Designing an antibody against a DUF2642 protein from Runella

The surface this antibody covers, on a DUF2642 domain-containing protein from Runella, is made mostly of beta strands and a short connecting turn. Methionine, leucine and phenylalanine side chains lie exposed there, among charged glutamates, arginines and a lysine.

The target sequence: MGKRLIRVFQAQLSARTSELLNREINVVLKSDQTFFGRCLKIENQLLFLEDQRMHLHTLAFTQIDTVVYDQSATF

The starting binder, an Fv made of heavy-chain and light-chain variable domains: VH: QVQLQQSGPRLVRPSQTLSLTCAISGDSVSNTERAWNWIRQSPSRGLEWLGYTLYRSRWYNDYAVSVKSRITVNPDTSRNQFTLQLNSVTPEDTALYYCARKSFGTDGEYWGQGTLVTVSS VL: QSALTQPASVSGSPGQSITISCTGTSSDIGRYNAVSWYQQHPDKAPKVLLYYIDLRASGVSSRFSGSKSGNTASLTISGLQAEDQADYHCSSESDDEFRVFGGGTKLTVL

Here is the predicted structure of the unmutated complex.
């Protein structure tokens, strides 16, 4: 099944925070490390990500290359 | 609305197994947006997280270091409940035991009413 | 010992602000932004007030706010009211456990 993947590059993060909040996202770091989880908040150039075991990761915008998520209908 | 109803024995002898059940209504134990936790509270140690079970493509469990060798938390989808099993109890396991639903994201936590369990001869 | 340290008690008068501290280590509060605060009235289960340092749970008054500096998290209650008299607990993720709790703080409103 095809997915509607949306990419948010590092430079766009500050302007596009509202679409990321409370959404499950993939965060690809400049190091190529990848995290998957729910974006809980974005504050002071930090992205707060809750992974699938409920562990919290705090990721600095400066470490992030790209955020990717699957766009689905919401109401 | 979700409700958590706890049940189980109130008195357990040392060296036996403590078993408690948390029955869920208004939600599902297999809801992928939830983790199902056990926490206990005693006057001497305060609140202690014991462990959880959650479903995300498969079942995951995690447990507190202090009890990891003695504890199991199991989901039961057919009865829509989850259980705590704590082996080889001592009087130091005497506490008020809570089950709690912690939600992913910002949807918060819901706690059961608590069950006081006494471990003594 | 990985328990978080809270003062045993604090007190304040109606209308004042009070702060409750929660001190851990670099292996818990210092590393993770996963501090939660709970209010517990007598004979009741704890109720979450704040999570992830400063995010208020639904229905929680803006009089409750949170912060963190280094290994210490703080809960501030402004405009203190009689119903704020309760026990307050903090928790954090740690390197070894999903959640560790503080010893609790009894708040008395005089």
């Amino acid at each position: 099944m095809g997915k509607r993947l949306i990419r948010v590059f590092q430079a766009q993060l500050s302007a596009r925070t509202s679409e990321l909040l409370n959404r499950e996202i993939n965060v690809v770091l400049k190091s190529d490390q990848t995290f998957f989880g729910r974006c809980l908040k974005i504050e002071n150039q930090l992205l707060f990500l809750e992974d699938q075991r409920m562990h919290l990761h705090t990721l600095a915008f400066t470490q992030i290359d790209t955020v990717v998520y699957d766009q689905s209908a919401t109401f | 609305q979700v409700q958590l109803q706890q049940s189980g024995p109130r008195l357990v002898r040392p060296s036996q197994t403590l078993s408690l059940t948390c029955a869920i209504s208004g939600d599902s134990v297999s809801n992928t947006e939830r983790a199902w936790n056990w926490i206990r509270q005693s006057p001497s140690r305060g609140l202690e997280w014991l462990g959880y079970t959650l479903y995300r493509s498969r079942w995951y469990n995690d447990y507190a270091v202090s009890v990891k060798s003695r504890i199991t938390v199991n989901p039961d989808t057919s009865r829509n409940q989850f259980t705590l099993q704590l082996n080889s109890v001592t009087p130091e396991d005497t506490a008020l035991y809570y089950c709690a639903r912690k939600s992913f994201g910002t949807d918060g936590e819901y706690w059961g009413q608590g069950t006081l369990v006494t471990v003594s001869s | 010992q990985s328990a978080l340290t809270q003062p045993a008690s604090v007190s304040g008068s109606p209308g004042q602000s009070i702060t409750i501290s929660c001190t851990g280590t670099s292996s818990d509060i210092g590393r993770y932004n996963a501090v939660s605060w709970y209010q517990q009235h007598p004979d009741k289960a704890p109720k979450v007030l704040l999570y992830y340092i400063d995010l208020r749970a639904s229905g929680v008054s803006s009089r409750f706010s949170g912060s963190k500096s280094g290994n210490t998290a703080s809960l501030t209650i402004s405009g203190l009211q009689a119903e704020d008299q309760a026990d307050y607990h903090c928790s954090s993720e740690s390197d070894d456990e999903f959640r560790v709790f503080g010893g609790g703080t009894k708040l008395t409103v005089l």

All structures and binding changes here come from computer prediction, with nothing measured at the bench. Residues are numbered sequentially along each chain, not by an antibody scheme. Each trial makes one or more replacements in the current lead, the best design up to that point.

1. The first trial combines heavy-chain R56L, Y60K and F104L with light-chain L55W. Of the starting design and this variant, the better predicted binder is the starting design, by far. Originally, heavy-chain Arg56 forms a salt bridge with target Glu24, heavy-chain Tyr60 rests against target Arg53, and heavy-chain Phe104 covers target Glu50, Gln52 and Met54. Light-chain Leu55 leans on target Lys41. The variant cannot be placed reliably on the target, so its contacts are unknown.

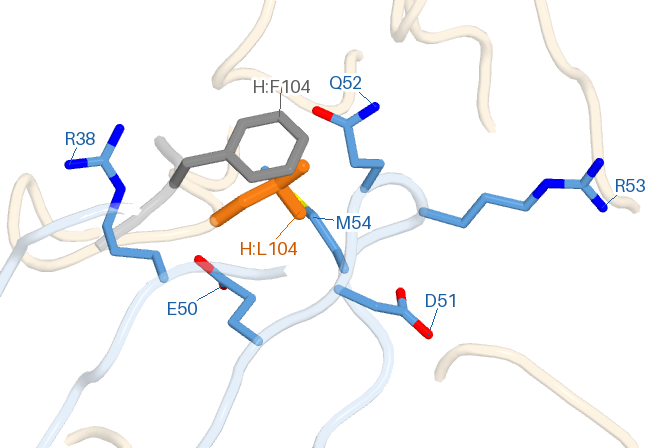
Heavy-chain F104L is overlaid on the earlier pose near target Glu50, Gln52 and Met54, with the old side chain gray, the new one orange and target residues blue. Only one of the repeated predictions is pictured each time, with dashes for its possible hydrogen bonds; only those that persist from model to model count as bonds in the text.

2. Next come heavy-chain L54V, G105A and T106A with light-chain L55Y. Predicted affinity falls sharply relative to the current lead. In the lead, heavy-chain Leu54 touches target Arg53, the backbone of heavy-chain Gly105 hydrogen-bonds to target Glu50, and heavy-chain Thr106 has no stable partner. Alanine might crowd that close backbone approach, or tyrosine might fit poorly against target Lys41, but no dependable binding geometry emerges to test either idea.

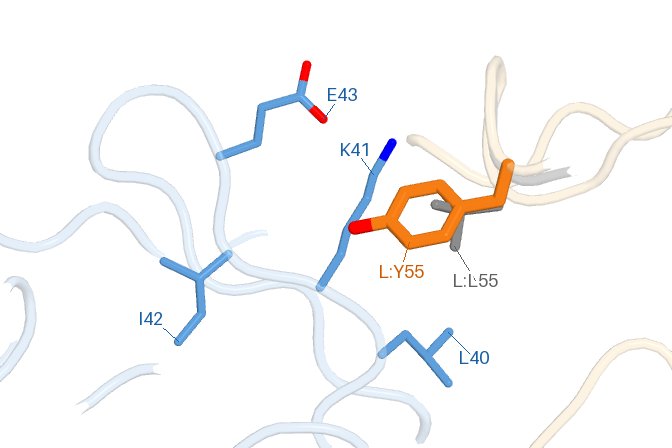
Light-chain L55Y is overlaid on the earlier pose beside target Leu40, Lys41 and Glu43.

3. This trial joins heavy-chain L54Y and F104W to light-chain A34M and E93Y. The set is expected to lower affinity greatly. In the lead, light-chain Ala34 sits against target Leu56, while light-chain Glu93 hydrogen-bonds to target His55 and the backbone of Leu56. Every replacement adds bulk, so crowding is plausible, although the variant's position is too uncertain to show it.

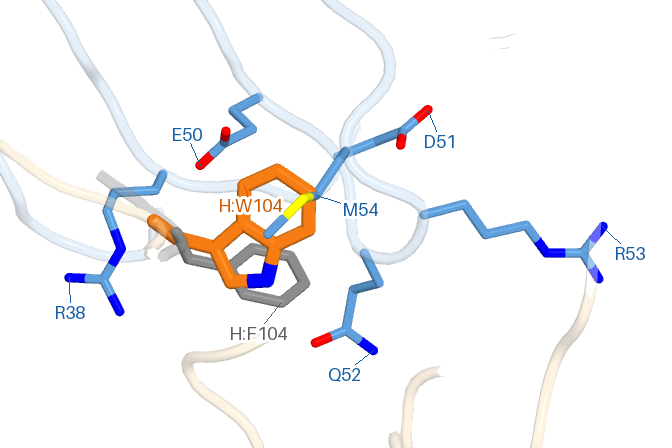
Heavy-chain F104W is overlaid on the earlier pose near target Arg38, Glu50, Gln52 and Met54.

4. After heavy-chain S103Q and F104Y and light-chain L55I, the binder is predicted to show a large loss in affinity. Heavy-chain Ser103 only grazes target Met54 in the lead, but it adjoins Phe104 in the same CDR-H3 loop. Glutamine could disturb that loop, and isoleucine branches differently from the leucine that meets target Lys41. With no trustworthy model of the complex, the loss cannot be assigned to any one replacement.

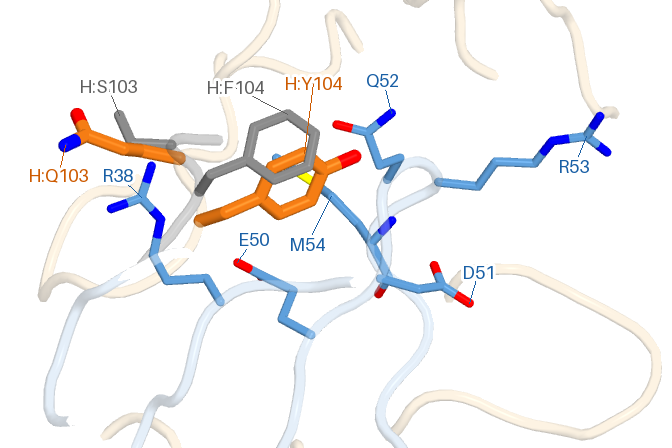
Heavy-chain F104Y and S103Q are overlaid on the earlier pose near target Glu50, Gln52 and Met54.

5. Now heavy-chain E33K alone faces the current lead: the variant is predicted to bind much more weakly. Heavy-chain Glu33 forms a salt bridge with target Arg38, though it also lies near the negative charge of target Glu24. Lysine cannot keep that bridge, and the variant finds no convincing placement. This version of the binder may depend on the charge pair.

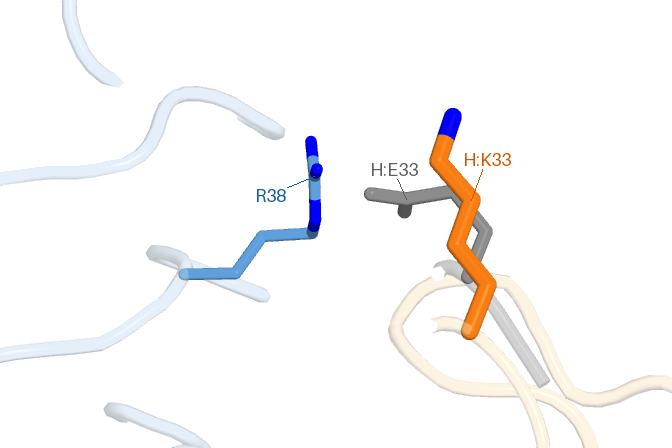
Heavy-chain E33K is shown with target Arg38.

6. The next replacement is heavy-chain F104R. Between the current lead and this variant, neither is the clearly better predicted binder, so the lead stays. Arginine keeps the phenylalanine's contact with target Met54, and adds salt bridges to target Glu24 and Glu50 and hydrogen bonds to the target backbone. However, it sits near the positive target Arg38, and heavy-chain Arg56 loses its own bridge to target Glu24. The gains and costs seem to cancel.

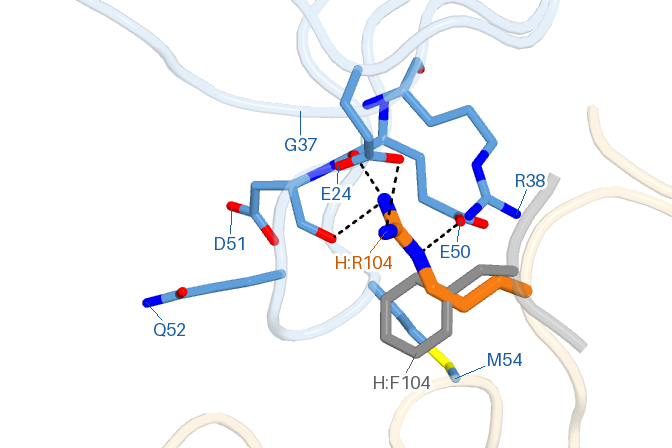
Heavy-chain F104R is shown among target Glu24, Arg38, Glu50 and Met54.

7. Following light-chain F98L, predicted affinity increases over the current lead. Phenylalanine at this CDR-L3 position touches target Met54, whereas leucine nestles against both Met54 and His55. The smaller, branched side chain appears to fit this spot better than a flat ring, even though heavy-chain Leu54 loses contact with target Arg53. F98L is carried forward.

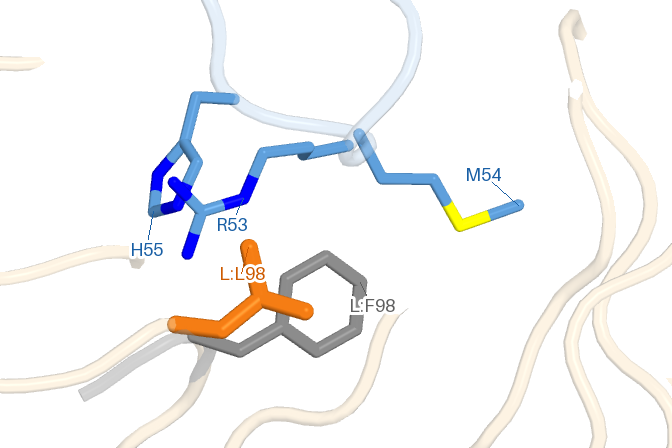
Light-chain F98L is shown with target Arg53, Met54 and His55.

8. Heavy-chain A35S and G105Q come with light-chain N33S and Y52R. Together they are expected to lower affinity severely. In the lead, heavy-chain Ala35 touches target Met54, and light-chain Asn33 meets target Phe48 and hydrogen-bonds to Thr58. Light-chain Tyr52 lies across target Leu40 and Leu56 and hydrogen-bonds to Glu50. More polar side chains may suit the greasy contacts poorly, but the variant yields no reliable complex to inspect.

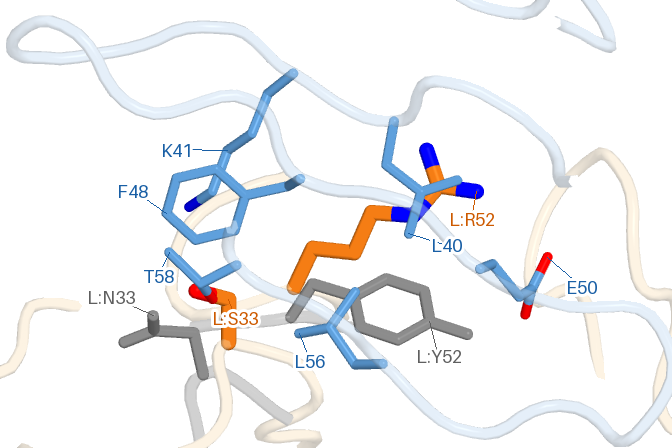
Light-chain Y52R and N33S are overlaid on the earlier pose near target Leu40, Phe48, Glu50 and Thr58.

9. After heavy-chain E33D and R56L and light-chain Y52D and E93Y, the binder shows a large computed loss in affinity. The heavy-chain replacements shorten the partner of target Arg38 and remove the charge facing target Glu24. The light-chain ones alter side chains that hydrogen-bond to target Glu50 and His55. Where the variant sits is unresolved, and these effects cannot be separated.

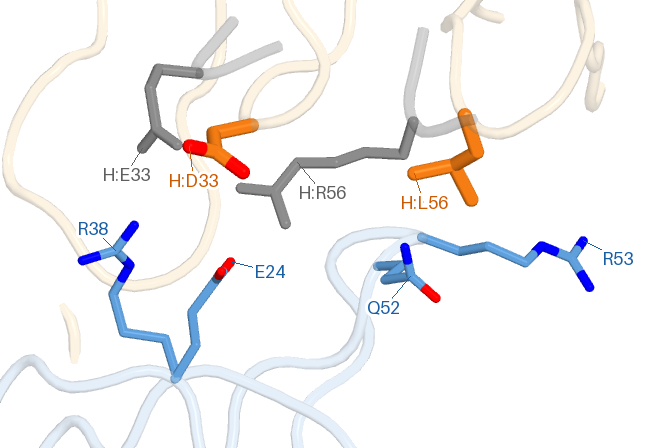
Heavy-chain R56L and E33D are overlaid on the earlier pose near target Glu24, Arg38, Gln52 and Arg53.

10. Heavy-chain E33K returns, this time against the lead carrying light-chain Leu98: the variant is predicted to bind more weakly. The salt bridge to target Arg38 disappears, and the lysine finds no lasting contact in exchange. The penalty is milder than in trial 5, suggesting that its size depends on the rest of the binder.

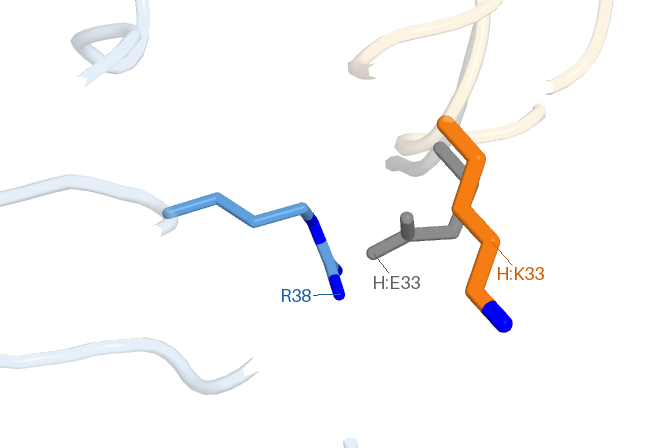
Heavy-chain E33K is shown beside target Arg38.

11. This trial combines heavy-chain Y52W, S57R and F104D with light-chain Y52W. Of the two designs, the current lead is by far the better predicted binder. There, heavy-chain Tyr52 hydrogen-bonds to the backbone of target Arg53, while heavy-chain Ser57 makes no consistent contact. Tryptophan removes the tyrosine hydroxyl in each chain, and aspartate would bring negative charge near target Glu50. Either could hurt, though the new contacts cannot be determined.

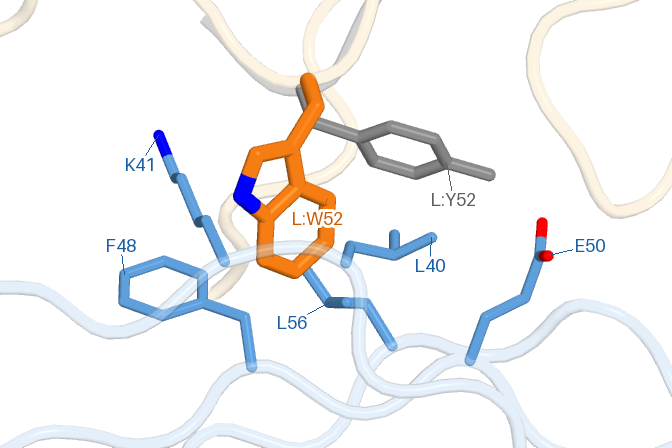
Light-chain Y52W is overlaid on the earlier pose near target Leu40, Lys41, Glu50 and Leu56.

12. With light-chain Y52D alone, modelled affinity drops steeply from that of the current lead. Aspartate lacks the ring that covers target Leu40 and Leu56, and it offers target Glu50 a like charge in place of a hydrogen-bond donor. No credible bound arrangement remains. Because the replacement is isolated, it gives direct support for the importance of this tyrosine.

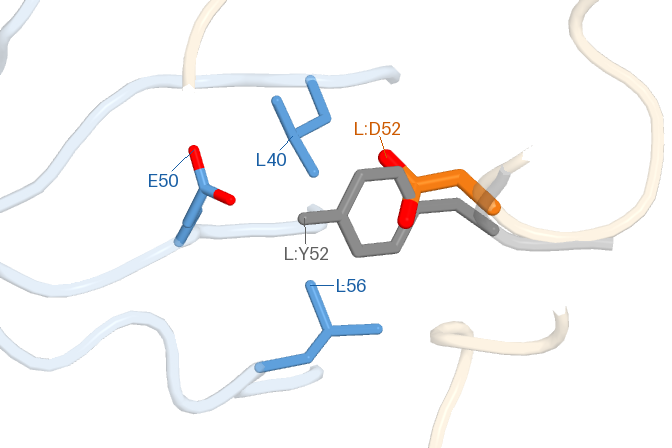
Light-chain Y52D is overlaid on the earlier pose near target Leu40, Glu50 and Leu56.

13. Heavy-chain E33K, Y60P and S103I are expected to lower affinity by a wide margin. They remove the salt bridge to target Arg38 and the ring against target Arg53, and enlarge a side chain that skims target Met54. Proline could also distort the CDR-H2 backbone, but that remains a guess because the variant has no well-defined placement.

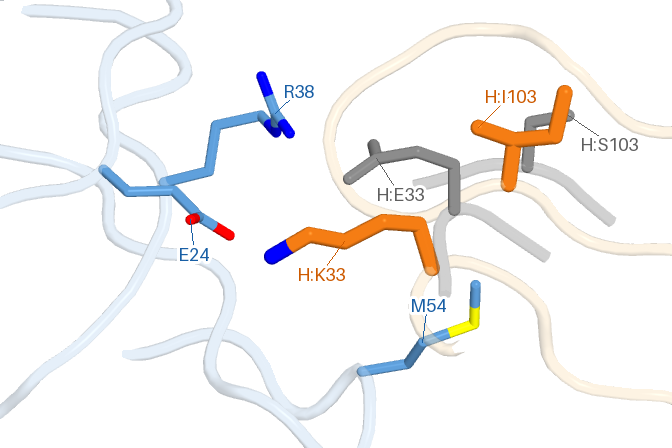
Heavy-chain E33K and S103I are overlaid on the earlier pose near target Glu24, Arg38 and Met54.

14. After heavy-chain F104Y and light-chain Y32K and E97D, the binder is predicted to gain affinity over the current lead. Heavy-chain Tyr104 keeps contact with target Gln52 and Met54, trades Glu50 for Glu24, Gly37, Arg38 and Asp51, and hydrogen-bonds to Glu24 and the Arg38 backbone. Light-chain Tyr52 also gains packing against target Lys41 and Phe48. Light-chain Lys32 gives up a faint touch on target Leu56, and light-chain position 97 remains unengaged. The added hydroxyl is a plausible source of the gain, but it is not tested alone, and trial 4 also contains it. All three replacements are carried forward.

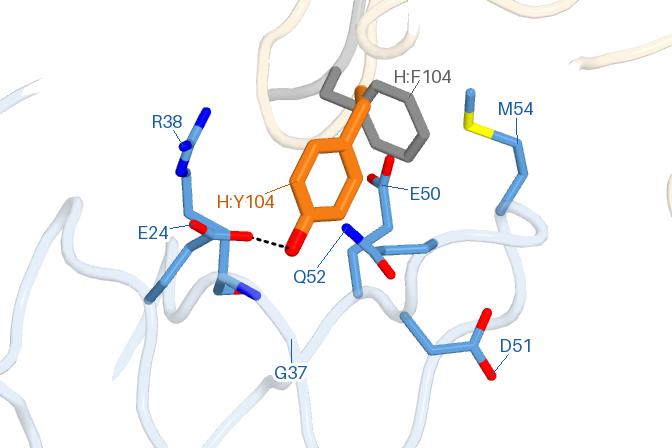
Heavy-chain F104Y is shown among target Glu24, Gly37, Arg38, Asp51 and Gln52.

15. Heavy-chain E33K, S103I and G108S with light-chain R99Y now face the current lead: the variant is predicted to bind more tightly. Heavy-chain Lys33 gives up the bridge to target Arg38 but now lies against target Phe75, as does heavy-chain Tyr104. The backbone of heavy-chain Gly105 picks up a hydrogen bond to target Arg38, which may help compensate. Heavy-chain Ile103 barely meets the target, like the serine before it, light-chain Tyr99 newly brushes target Met54, and heavy-chain position 108 stays unengaged. Heavy-chain Lys102 loses a salt bridge to target Glu50, while a like-charge approach between heavy-chain Arg58 and target Arg53 disappears. These mixed changes single out no cause. All four replacements are carried forward.

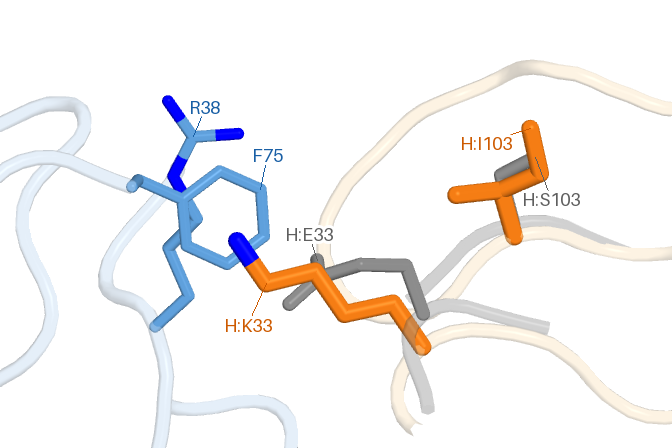
Heavy-chain E33K and S103I are shown with target Arg38 and Phe75.

16. Heavy-chain Y52R, Y104H and G105A come with light-chain N33F. Between this variant and the current lead, the predictions strongly prefer the lead. Arginine would put positive charge beside target Arg53, and histidine may fall short of the tyrosine's hydrogen-bond partners. Alanine could disturb the backbone bonds to target Arg38 and Glu50, while phenylalanine cannot hydrogen-bond to target Thr58 as asparagine does. All of this is inference, since the variant cannot be positioned with confidence.

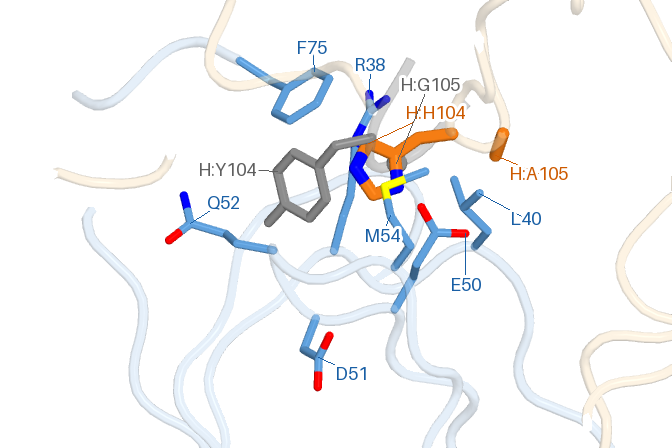
Heavy-chain Y104H and G105A are overlaid on the earlier pose near target Arg38, Glu50, Gln52 and Phe75.

17. Following heavy-chain G105R and light-chain Y51N and Y52P, predicted affinity decreases greatly. Heavy-chain Arg105 loses the glycine's backbone bonds to target Arg38 and Glu50, and neighboring Tyr104 loses its bond to the target Arg38 backbone. Light-chain Asn51 drops a marginal contact with target Leu40. Light-chain Pro52 keeps the backbone bond to target Lys41 and still touches Leu56, but no longer engages Leu40, Phe48 or Glu50. Losses on both chains probably contribute.

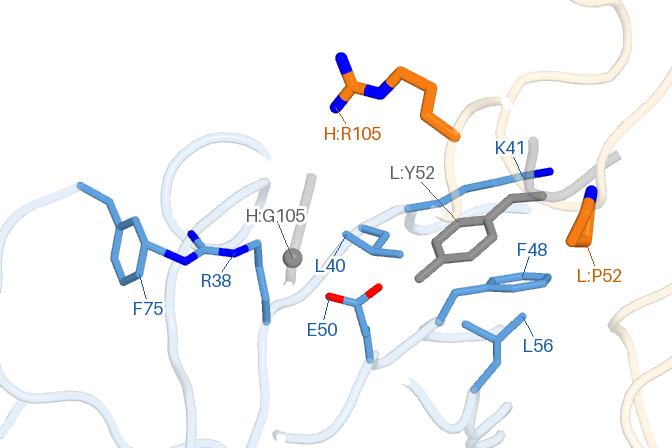
Light-chain Y52P and heavy-chain G105R are shown with target Arg38, Leu40, Lys41, Phe48, Glu50 and Leu56.

The best design overall comes from trial 15 and is predicted to bind far better than the start, with a confidently modelled interface. It carries heavy-chain E33K, S103I, F104Y and G108S, and light-chain Y32K, E97D, F98L and R99Y.

Its sequence: VH: QVQLQQSGPRLVRPSQTLSLTCAISGDSVSNTKRAWNWIRQSPSRGLEWLGYTLYRSRWYNDYAVSVKSRITVNPDTSRNQFTLQLNSVTPEDTALYYCARKIYGTDSEYWGQGTLVTVSS VL: QSALTQPASVSGSPGQSITISCTGTSSDIGRKNAVSWYQQHPDKAPKVLLYYIDLRASGVSSRFSGSKSGNTASLTISGLQAEDQADYHCSSESDDDLYVFGGGTKLTVL

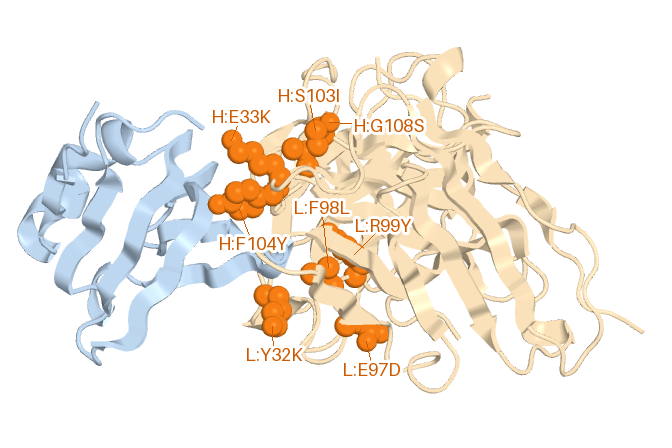
The final complex shows the target in pale blue and the binder in pale orange, with side chains that differ from the start as orange spheres.

For this target, the predictions favor tyrosines that combine packing with hydrogen bonding. Light-chain Tyr52 covers target Leu40, Phe48 and Leu56 while bonding to Glu50, and heavy-chain Tyr104 reaches target Glu24 and the Arg38 backbone. Next door, glycine at heavy-chain 105 offers its backbone to target Arg38 and Glu50. Against target Met54 and His55, leucine is preferred to phenylalanine at light-chain 98, the only gain traced to a single replacement.

Around this center, the favored design keeps small alanines at heavy-chain 35 and light-chain 34, hydrogen-bonding Asn33 and Glu93 on the light chain, and light-chain Leu55 against target Lys41. Heavy-chain Tyr52, Arg56 and Tyr60 hold the target's Gln52–Arg53 turn. These positions, like heavy-chain 105, change only in groups, so their individual needs are less certain.

The predictions argue against removing light-chain Tyr52, enlarging heavy-chain Gly105 or replacing several established contacts at once. Charge calls for particular care on this mixed surface: new salt bridges from heavy-chain 104 bring no net gain, and lysine at heavy-chain 33 appears in a favored design only where it meets target Phe75 and target Arg38 has other partners.